An antibody Fv against a Bacillus acyl carrier protein

The target is an acyl carrier protein from Bacillus, possibly just one domain of it. The starting Fv meets a helical face with its heavy chain and the N-terminal loop with its light chain.

Target sequence: MQKGPMLMENNIEESLRNILSEISDNQNTFSIDDNEEINLNSIEFIKLIVELENYFGIEFDAEQLIDSNYNTIRKLVTFIKEKL

Starting Fv: VH: QVQLQQSGAELARPGASVKLSCKATGYPFKYYDIQWVKQRPGQGMEWIGAIDPYFGTTRYTQKFKGKATLTADKSSSTAFMQLRSLASEDSAVYYCARVRRPNQITDMAYWGQGTTLTVSS VL: QAVVTQESALTTSPGETVTLTCRSSTGAVTTSNYANWVQEKPDHLFTGLIGGTSNRLPGVPARFSGSLIGDKAALTITGAQTEDEAIYFCALLYDDSWVFGGGTKLTVL

Computed backbone of the complex, before any changes:
């Protein structure tokens, strides 16, 4: 499967941060460091996963849907990039 | 089923503006880009640009910057292209097409039926 | 800007295998150009056939396949049928912009 060139890591991170800011009531989520923990409640986490799946056209592993696997910008970008 | 229904033919005077529409049905509109293509007889197909309806962000081929403006209305699942300062070279058939966002194998499976624009001097 | 070049016309017969090519002015076509093939039938009926070099799009007959051959993208129709008479465009992605070829008119006699 081939990947689109618009999916450079910077573009992925920017889109992720924008989606996150729409889901979270915490307005600082757009500007947090990429290794910093993203504090999401369970509902926000599920909403994030669903939106990322729809926006990026990917699927997260249901068996691996544990908040700690995806609790930083860097972890999410790495996962998205690998699935693209 | 995925469908893109474009607005009807347009007749315009030089210097005017026109706004073409592309109504999408059969899929979740905000998750897919809409691209716009110009076709003139004997000059082939030119990619104008694309819009990401989720964020409203746009990309344009350099030739069409300042000429075309792409917008999208998520509530009506409709993409729009405005062409300004019309001239005879803007006479063409304009297509919208759904493009899977840059996250996957980019494909152009679904196209609108085209809108013919005639600019008469 | 890059120029994408296709054969202007090709003629084949029902049951024959025909290959259409798509060349880039900037060098060899690679998978990073995400070659797309689009069919235009009379009355401006456009349908996508192939995306991302080789991925057959939904509903496209199995006789259509996409590949890279040498430095070019290629669309192969294995066992051409009379309804395959159409104009075929390739499009290549450069950075974030698409460039279309001039189209190949395929005649099936």
């Amino acid at each position: 499967m081939q990947k689109g060139p618009m999916l450079m890591e910077n573009n992925i991170e920017e889109s992720l941060r924008n989606i996150l800011s729409e889901i979270s009531d915490n307005q600082n989520t757009f500007s947090i460091d990429d290794n910093e923990e993203i504090n999401l409640n369970s509902i926000e986490f599920i909403k994030l996963i669903v939106e990322l799946e729809n926006y990026f056209g990917i699927e997260f592993d249901a068996e691996q849907l544990i908040d700690s696997n995806y609790n930083t910008i860097r972890k999410l970008v790495t996962f998205i990039k690998e699935k693209l | 089923q995925v469908q893109l229904q474009q607005s009807g033919a347009e007749l315009a005077r030089p210097g005017a503006s026109v706004k073409l529409s592309c109504k999408a049905t059969g899929y979740p509109f905000k998750y897919y880009d809409i691209q716009w293509v110009k076709q003139r007889p004997g000059q082939g197909m030119e990619w104008i640009g694309a819009i990401d309806p989720y964020f409203g962000t746009t990309r344009y081929t350099q030739k069409f910057k300042g000429k075309a403006t792409l917008t999208a209305d998520k509530s009506s699942s409709t993409a729009f292209m405005q062409l300004r300062s019309l001239a005879s070279e803007d006479s063409a058939v304009y297509y919208c097409a759904r493009v899977r966002r840059p996250n996957q194998i980019t494909d152009m499976a679904y196209w609108g039926q085209g809108t013919t624009l005639t600019v008469s001097s | 800007q890059a120029v994408v070049t296709q054969e202007s016309a090709l003629t084949t017969s029902p049951g024959e295998t025909v290959t259409l090519t798509c060349r880039s002015s900037t060098g060899a076509v690679t998978t990073s150009n995400y070659a797309n093939w689009v069919q235009e039938k009379p009355d401006h009926l456009f349908t996508g056939l192939i995306g991302g070099t080789s991925n057959r799009l939904p509903g496209v007959p199995a006789r259509f396949s996409g590949s890279l051959i040498g430095d070019k993208a290629a669309l192969t129709i294995t066992g051409a049928q009379t309804e395959d008479e159409a104009i075929y465009f390739c499009a290549l992605l450069y950075d974030d912009s698409w460039v279309f070829g001039g189209g190949t008119k395929l005649t099936v006699l």

Structures and binding changes alike are computed, with nothing measured in the lab. Binder residues carry H: or L: for the heavy or light chain, target residues have no prefix, and numbering is sequential along each chain. Each candidate is made from, and compared with, the best design so far, the incumbent.

After H:T106D and L:L93E, the binder is predicted to hold the target about as tightly as the starting design, which stays the incumbent. Neither residue at H:106 makes a lasting contact. In CDR-L3, glutamate gives up leucine's packing on Pro5 and only grazes Gly4.

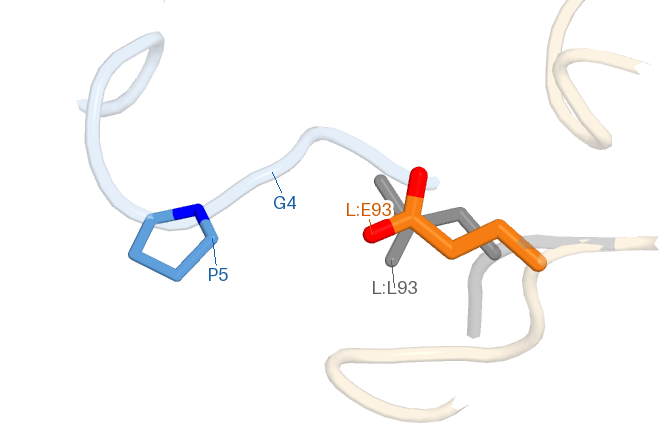
L:L93E beside Gly4 and Pro5, with the old side chain gray, the new one orange and target residues blue. Throughout, dashed lines are the polar contacts of just the one model drawn; the description keeps to bonds found in a majority of the models.

The H:N103G, H:Q104L variant is no different in predicted binding and is set aside. Both original CDR-H3 residues merely brush the target. The pose shifts and leucine settles against Leu84, with no apparent net benefit.

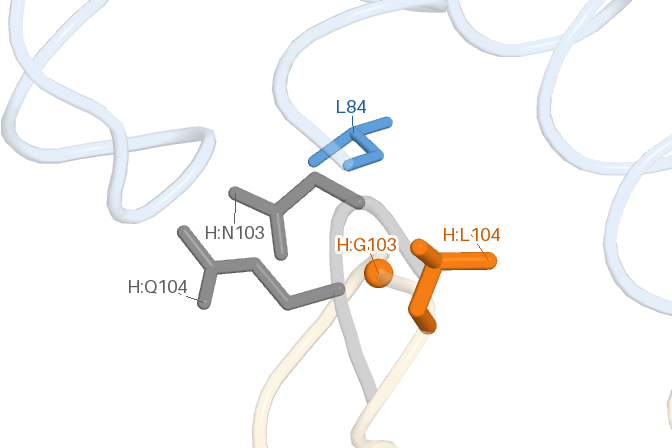
H:Q104L and H:N103G near Leu84, with the old binder laid onto the new pose.

Combining H:Y54D, L:S32F and L:Y34P greatly weakens predicted binding. No reliable pose emerges, so we can only consider what is removed. H:Tyr54 in CDR-H2 packs on Ile19 and Tyr55 and hydrogen-bonds to Glu22 and Glu51, which would probably repel an aspartate. L:Tyr34 in CDR-L1 bonds to the backbone of Lys3 and Gly4, as a proline side chain cannot.

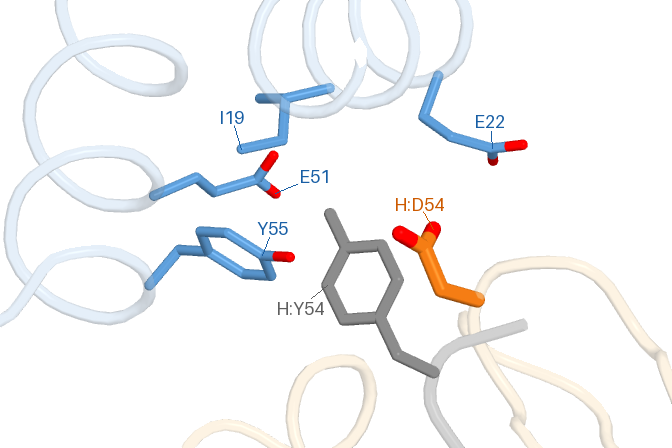
H:Y54D with Ile19, Glu22, Glu51 and Tyr55.

After H:D52N, H:P102K and H:Q104M, the modelled hold is about the same, and the incumbent stays. Asparagine keeps aspartate's hydrogen bond to Tyr55. In a shifted pose, lysine reaches Gly57 and methionine Leu84, but H:Phe55 leaves Ile19, perhaps offsetting those gains.

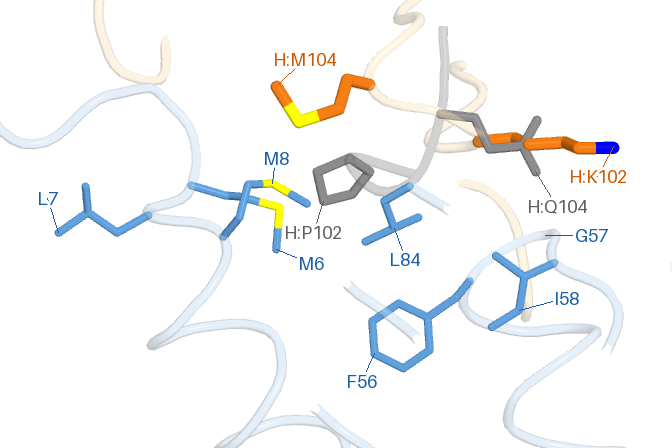
H:Q104M and H:P102K near Phe56, Gly57 and Leu84.

The H:N103F, L:Y34W variant also matches the incumbent in predicted binding and is not kept. Phenylalanine turns a glancing contact into packing on Asn11, Ile12, Tyr55, Phe56 and Leu84. Tryptophan, however, loses tyrosine's hold on the N-terminal loop, so a gain and a loss may cancel.

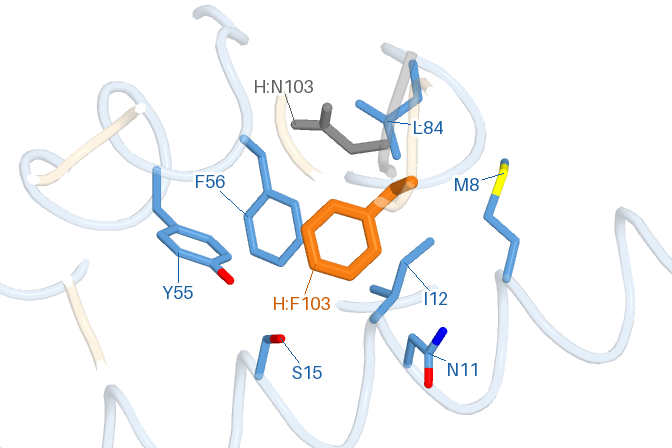
H:N103F among Asn11, Ile12, Tyr55, Phe56 and Leu84, with the old binder laid onto the new pose.

In CDR-L3, L:S97V with L:W98L strengthens predicted binding, giving a new incumbent. Neither position steadily touches the target before or after, so the effect looks indirect, perhaps through repacking between the chains. The pose shifts, bringing H:Pro102 onto Gly57, H:Thr106 onto Pro5 and L:Asn55 onto Met1, while H:Arg101 stops packing on Tyr55.

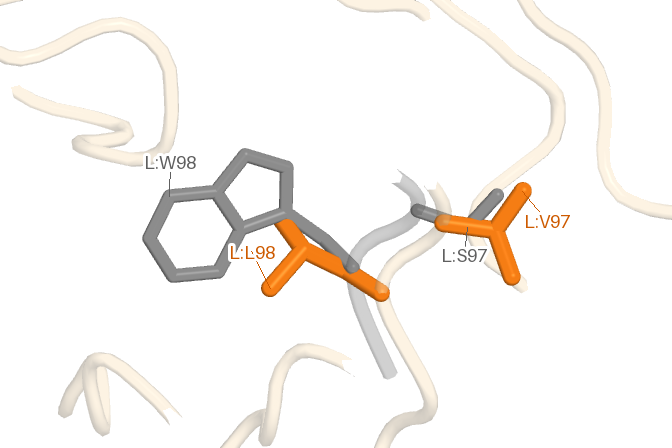
L:S97V and L:W98L, with no target residue close enough to draw.

After H:D33L, H:D52N and H:I105L, the binder is expected to hold on more tightly, and all three are carried forward. In CDR-H1, leucine replaces an unengaged aspartate and gives Met8 a hydrophobic partner. H:Asn52 also meets Met8 while keeping the bond to Tyr55. H:Leu105 trades isoleucine's Pro5 contact for packing and a main-chain hydrogen bond with Met6. As the pose moves, H:Phe55 and H:Thr57 pick up Glu9, and other contacts with Met1 and Pro5 lapse. H:D52N appeared earlier in a neutral combination, so its value may depend on its neighbours.

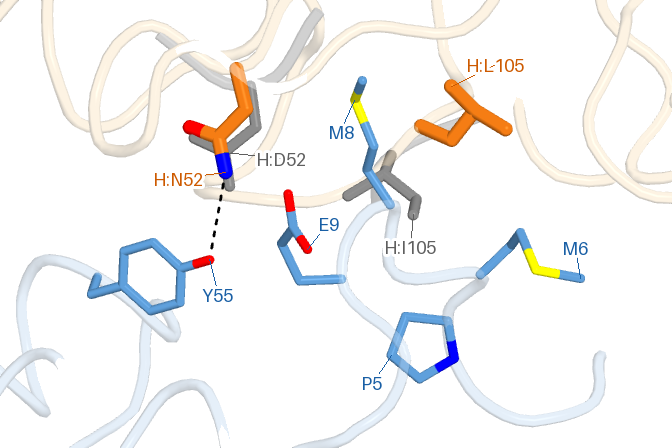
H:D52N and H:I105L with Pro5, Met6, Met8, Glu9 and Tyr55.

The H:Y54L, H:L105G variant is predicted to be a far weaker binder, with no dependable pose. Leucine cannot supply tyrosine's hydrogen bonds to Glu22 and Glu51. Glycine has no side chain to lay against Met6 and may loosen CDR-H3. Either could be responsible.

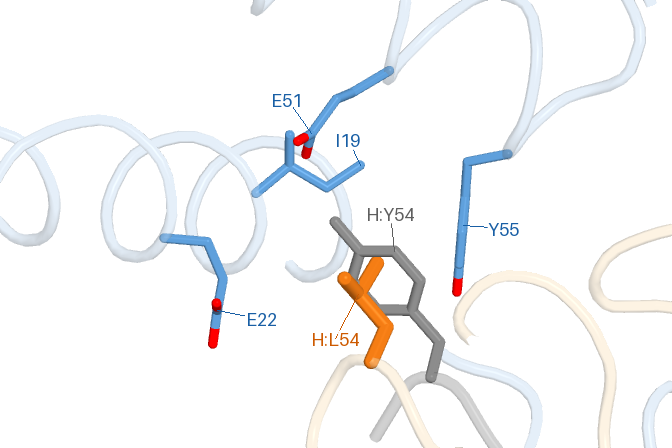
H:Y54L with Ile19, Glu22, Glu51 and Tyr55.

Introducing H:N52F and H:P102Q weakens computed binding. Phenylalanine packs on Met8, Glu9 and Tyr55, and glutamine adds Tyr55 to proline's Gly57 contact. But Tyr55 loses its hydrogen bonds from H:52 and H:Asn103, and packing on Ser15 and Met6 slips elsewhere. Bulk seems a poor exchange for polar pairing here.

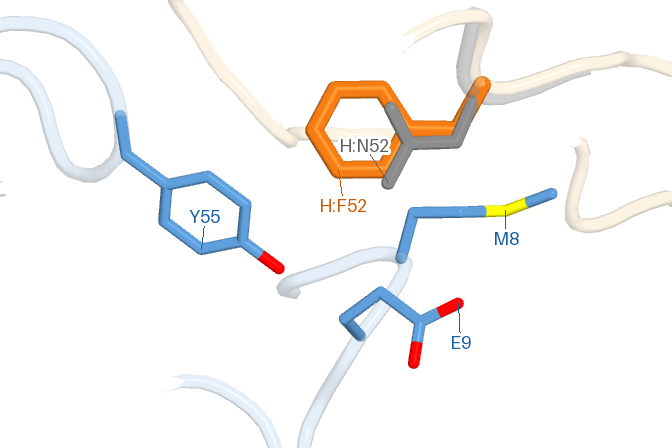
H:N52F with Met8, Glu9 and Tyr55.

After H:Q104R and L:N33D, the modelled hold is tighter, and this candidate becomes the incumbent. Where glutamine packs only on Pro5, the longer arginine also lies along Leu7 and donates a hydrogen bond to the Phe56 backbone. Nearby, H:Arg101 gains one to the Gly57 backbone. L:33 has no lasting contact either way, so arginine is the likelier cause, though it is not tested alone.

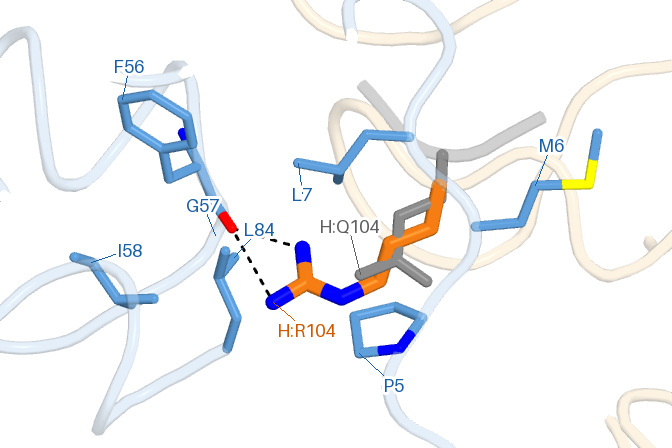
H:Q104R with Pro5, Leu7, Phe56 and Gly57.

The H:R101G, H:R104Q, H:L105I variant is a weaker binder by prediction. Removing both arginines costs the backbone bonds to Phe56 and Gly57, along with the Leu7 packing. Isoleucine keeps the main-chain bond to Met6 and packs against it, which points toward the arginines as the loss that matters.

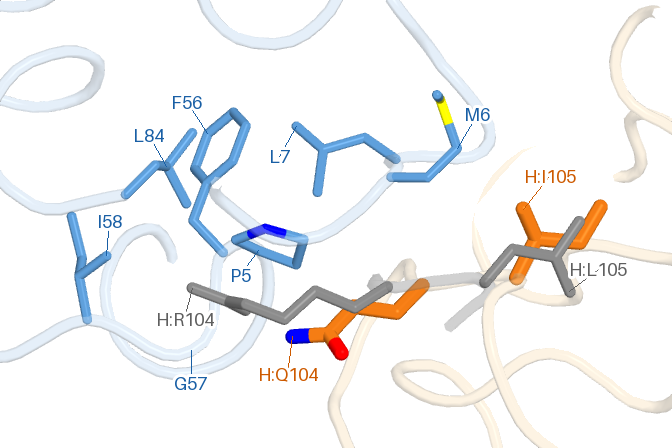
H:R104Q and H:L105I with Pro5, Met6, Leu7 and Phe56.

Together, H:T57D, H:R101Q and L:G52T weaken predicted binding. In CDR-H2, aspartate rests on Met8 instead of bonding to Glu9, plausibly through charge repulsion, and H:Asn52 loses the Glu9 bond it makes in the incumbent. Glutamine lets go of Gly57, while threonine in CDR-L2 replaces glycine's backbone bond to Gln2 with simple packing.

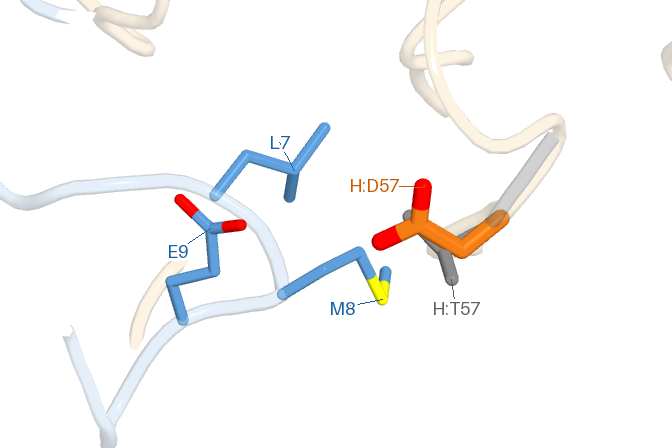
H:T57D with Leu7, Met8 and Glu9.

After H:R59V and L:S32Y, the binder is predicted to hold on far more loosely. Valine still touches Met8 but cannot reproduce the CDR-H2 arginine's hydrogen bond to its backbone. Glu9 also loses the H:Asn52 bond and H:Thr57 packing. Tyrosine leans on Gln2 where serine only skims Lys3, so either substitution might unsettle this target loop.

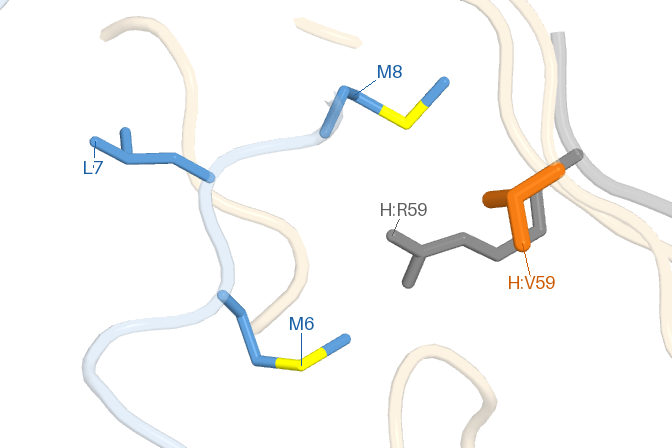
H:R59V with Met6, Leu7 and Met8.

The H:N52D, H:L105I, L:V97S variant, which restores three starting residues, is computed to be a much weaker binder. Aspartate keeps the bond to Tyr55 but loses Glu9, as like charges would suggest. Isoleucine packs on Met6 without the main-chain bond, and L:97 remains out of contact. The pose shifts, detaching H:Thr57 from Glu9 and H:Arg59 from the Met8 backbone. A new salt bridge from L:Asp33 to Lys3 apparently cannot compensate.

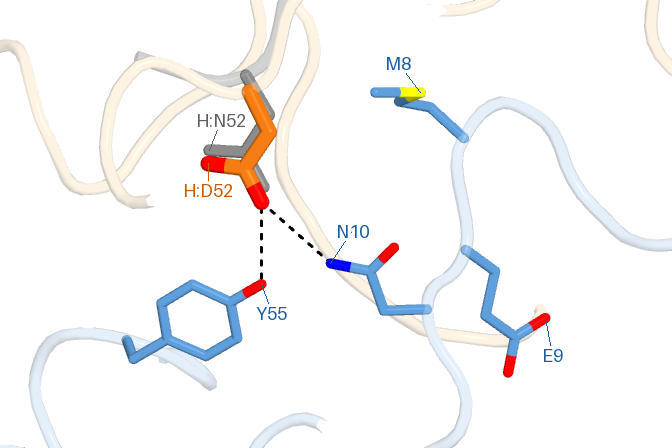
H:N52D with Met8, Glu9, Asn10 and Tyr55.

Making H:L33Y, H:R104S and L:N55Y sharply weakens modelled binding. H:Tyr33 keeps Met8 and adds a bond to Glu9, but the short serine abandons Pro5, Leu7 and Phe56, and L:Tyr55 loses a faint touch on Gln2. In the shifted pose, H:Pro102 and H:Asn103 also lose their packing, suggesting that CDR-H3 has come unseated.

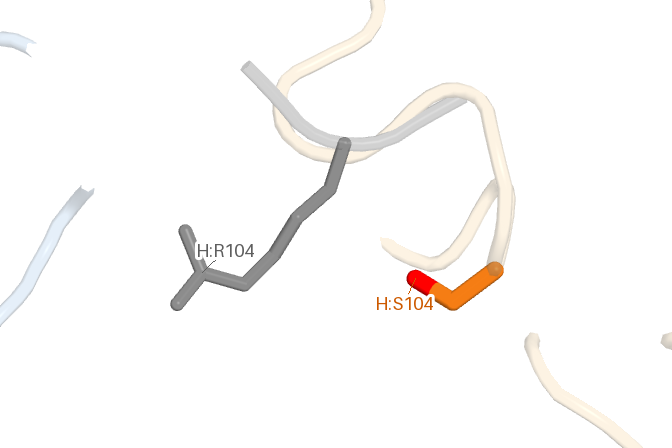
H:R104S, with the old binder laid onto the new pose and no target residue close enough to draw.

After H:Y31M and H:L105M, the expected hold is looser than the incumbent's. In CDR-H1, methionine still packs on Asn54 and Tyr55 but loses tyrosine's packing and hydrogen bond with Glu51. H:Met105 preserves the main-chain bond to Met6, so the missing tyrosine is the more plausible cause, although H:Thr57 also stops packing on Glu9.

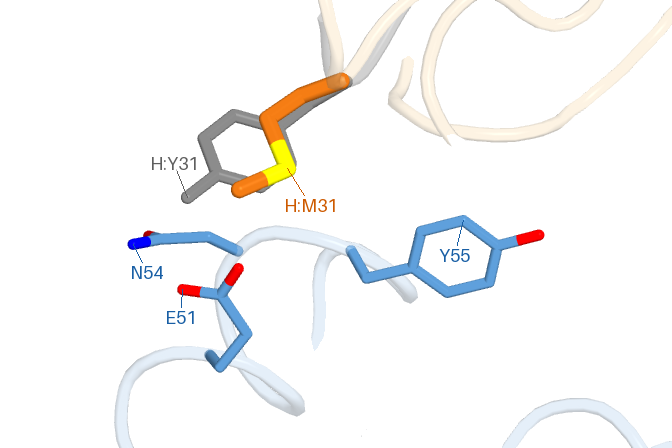
H:Y31M with Glu51, Asn54 and Tyr55.

The best design carries H:D33L, H:D52N, H:Q104R, H:I105L, L:N33D, L:S97V and L:W98L, and is predicted to bind far better than the start.

Final Fv: VH: QVQLQQSGAELARPGASVKLSCKATGYPFKYYLIQWVKQRPGQGMEWIGAINPYFGTTRYTQKFKGKATLTADKSSSTAFMQLRSLASEDSAVYYCARVRRPNRLTDMAYWGQGTTLTVSS VL: QAVVTQESALTTSPGETVTLTCRSSTGAVTTSDYANWVQEKPDHLFTGLIGGTSNRLPGVPARFSGSLIGDKAALTITGAQTEDEAIYFCALLYDDVLVFGGGTKLTVL

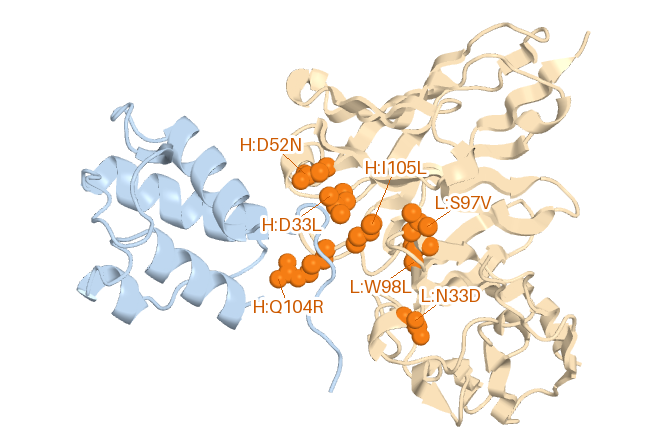
The whole final complex, with the target pale blue, the binder pale orange and side chains that differ from the start as orange spheres.

The predictions favor a binder that holds the helical face and the N-terminal loop together, though grouped substitutions leave each position's role an inference. On the helices, they favor tyrosines at H:31 and H:54, whose rings pack on Tyr55 and whose hydroxyls can pair with Glu51 and, for H:54, Glu22. Around Met8 and Glu9, they favor leucine at H:33, neutral hydrogen-bonding side chains at H:52 and H:57, and arginine at H:59.

In CDR-H3, they favor arginines at H:101 and H:104, long enough to reach the backbone of Gly57 and Phe56, and leucine at H:105 with its main chain paired to Met6. The preferred light chain keeps L:Tyr34 and L:Gly52 against the N-terminal loop, with L:Val97 and L:Leu98 probably helping indirectly. The changes to avoid are acidic side chains facing the target's glutamates, shortening the arginines that grip its backbone, and trading hydrogen bonds for hydrophobic packing alone.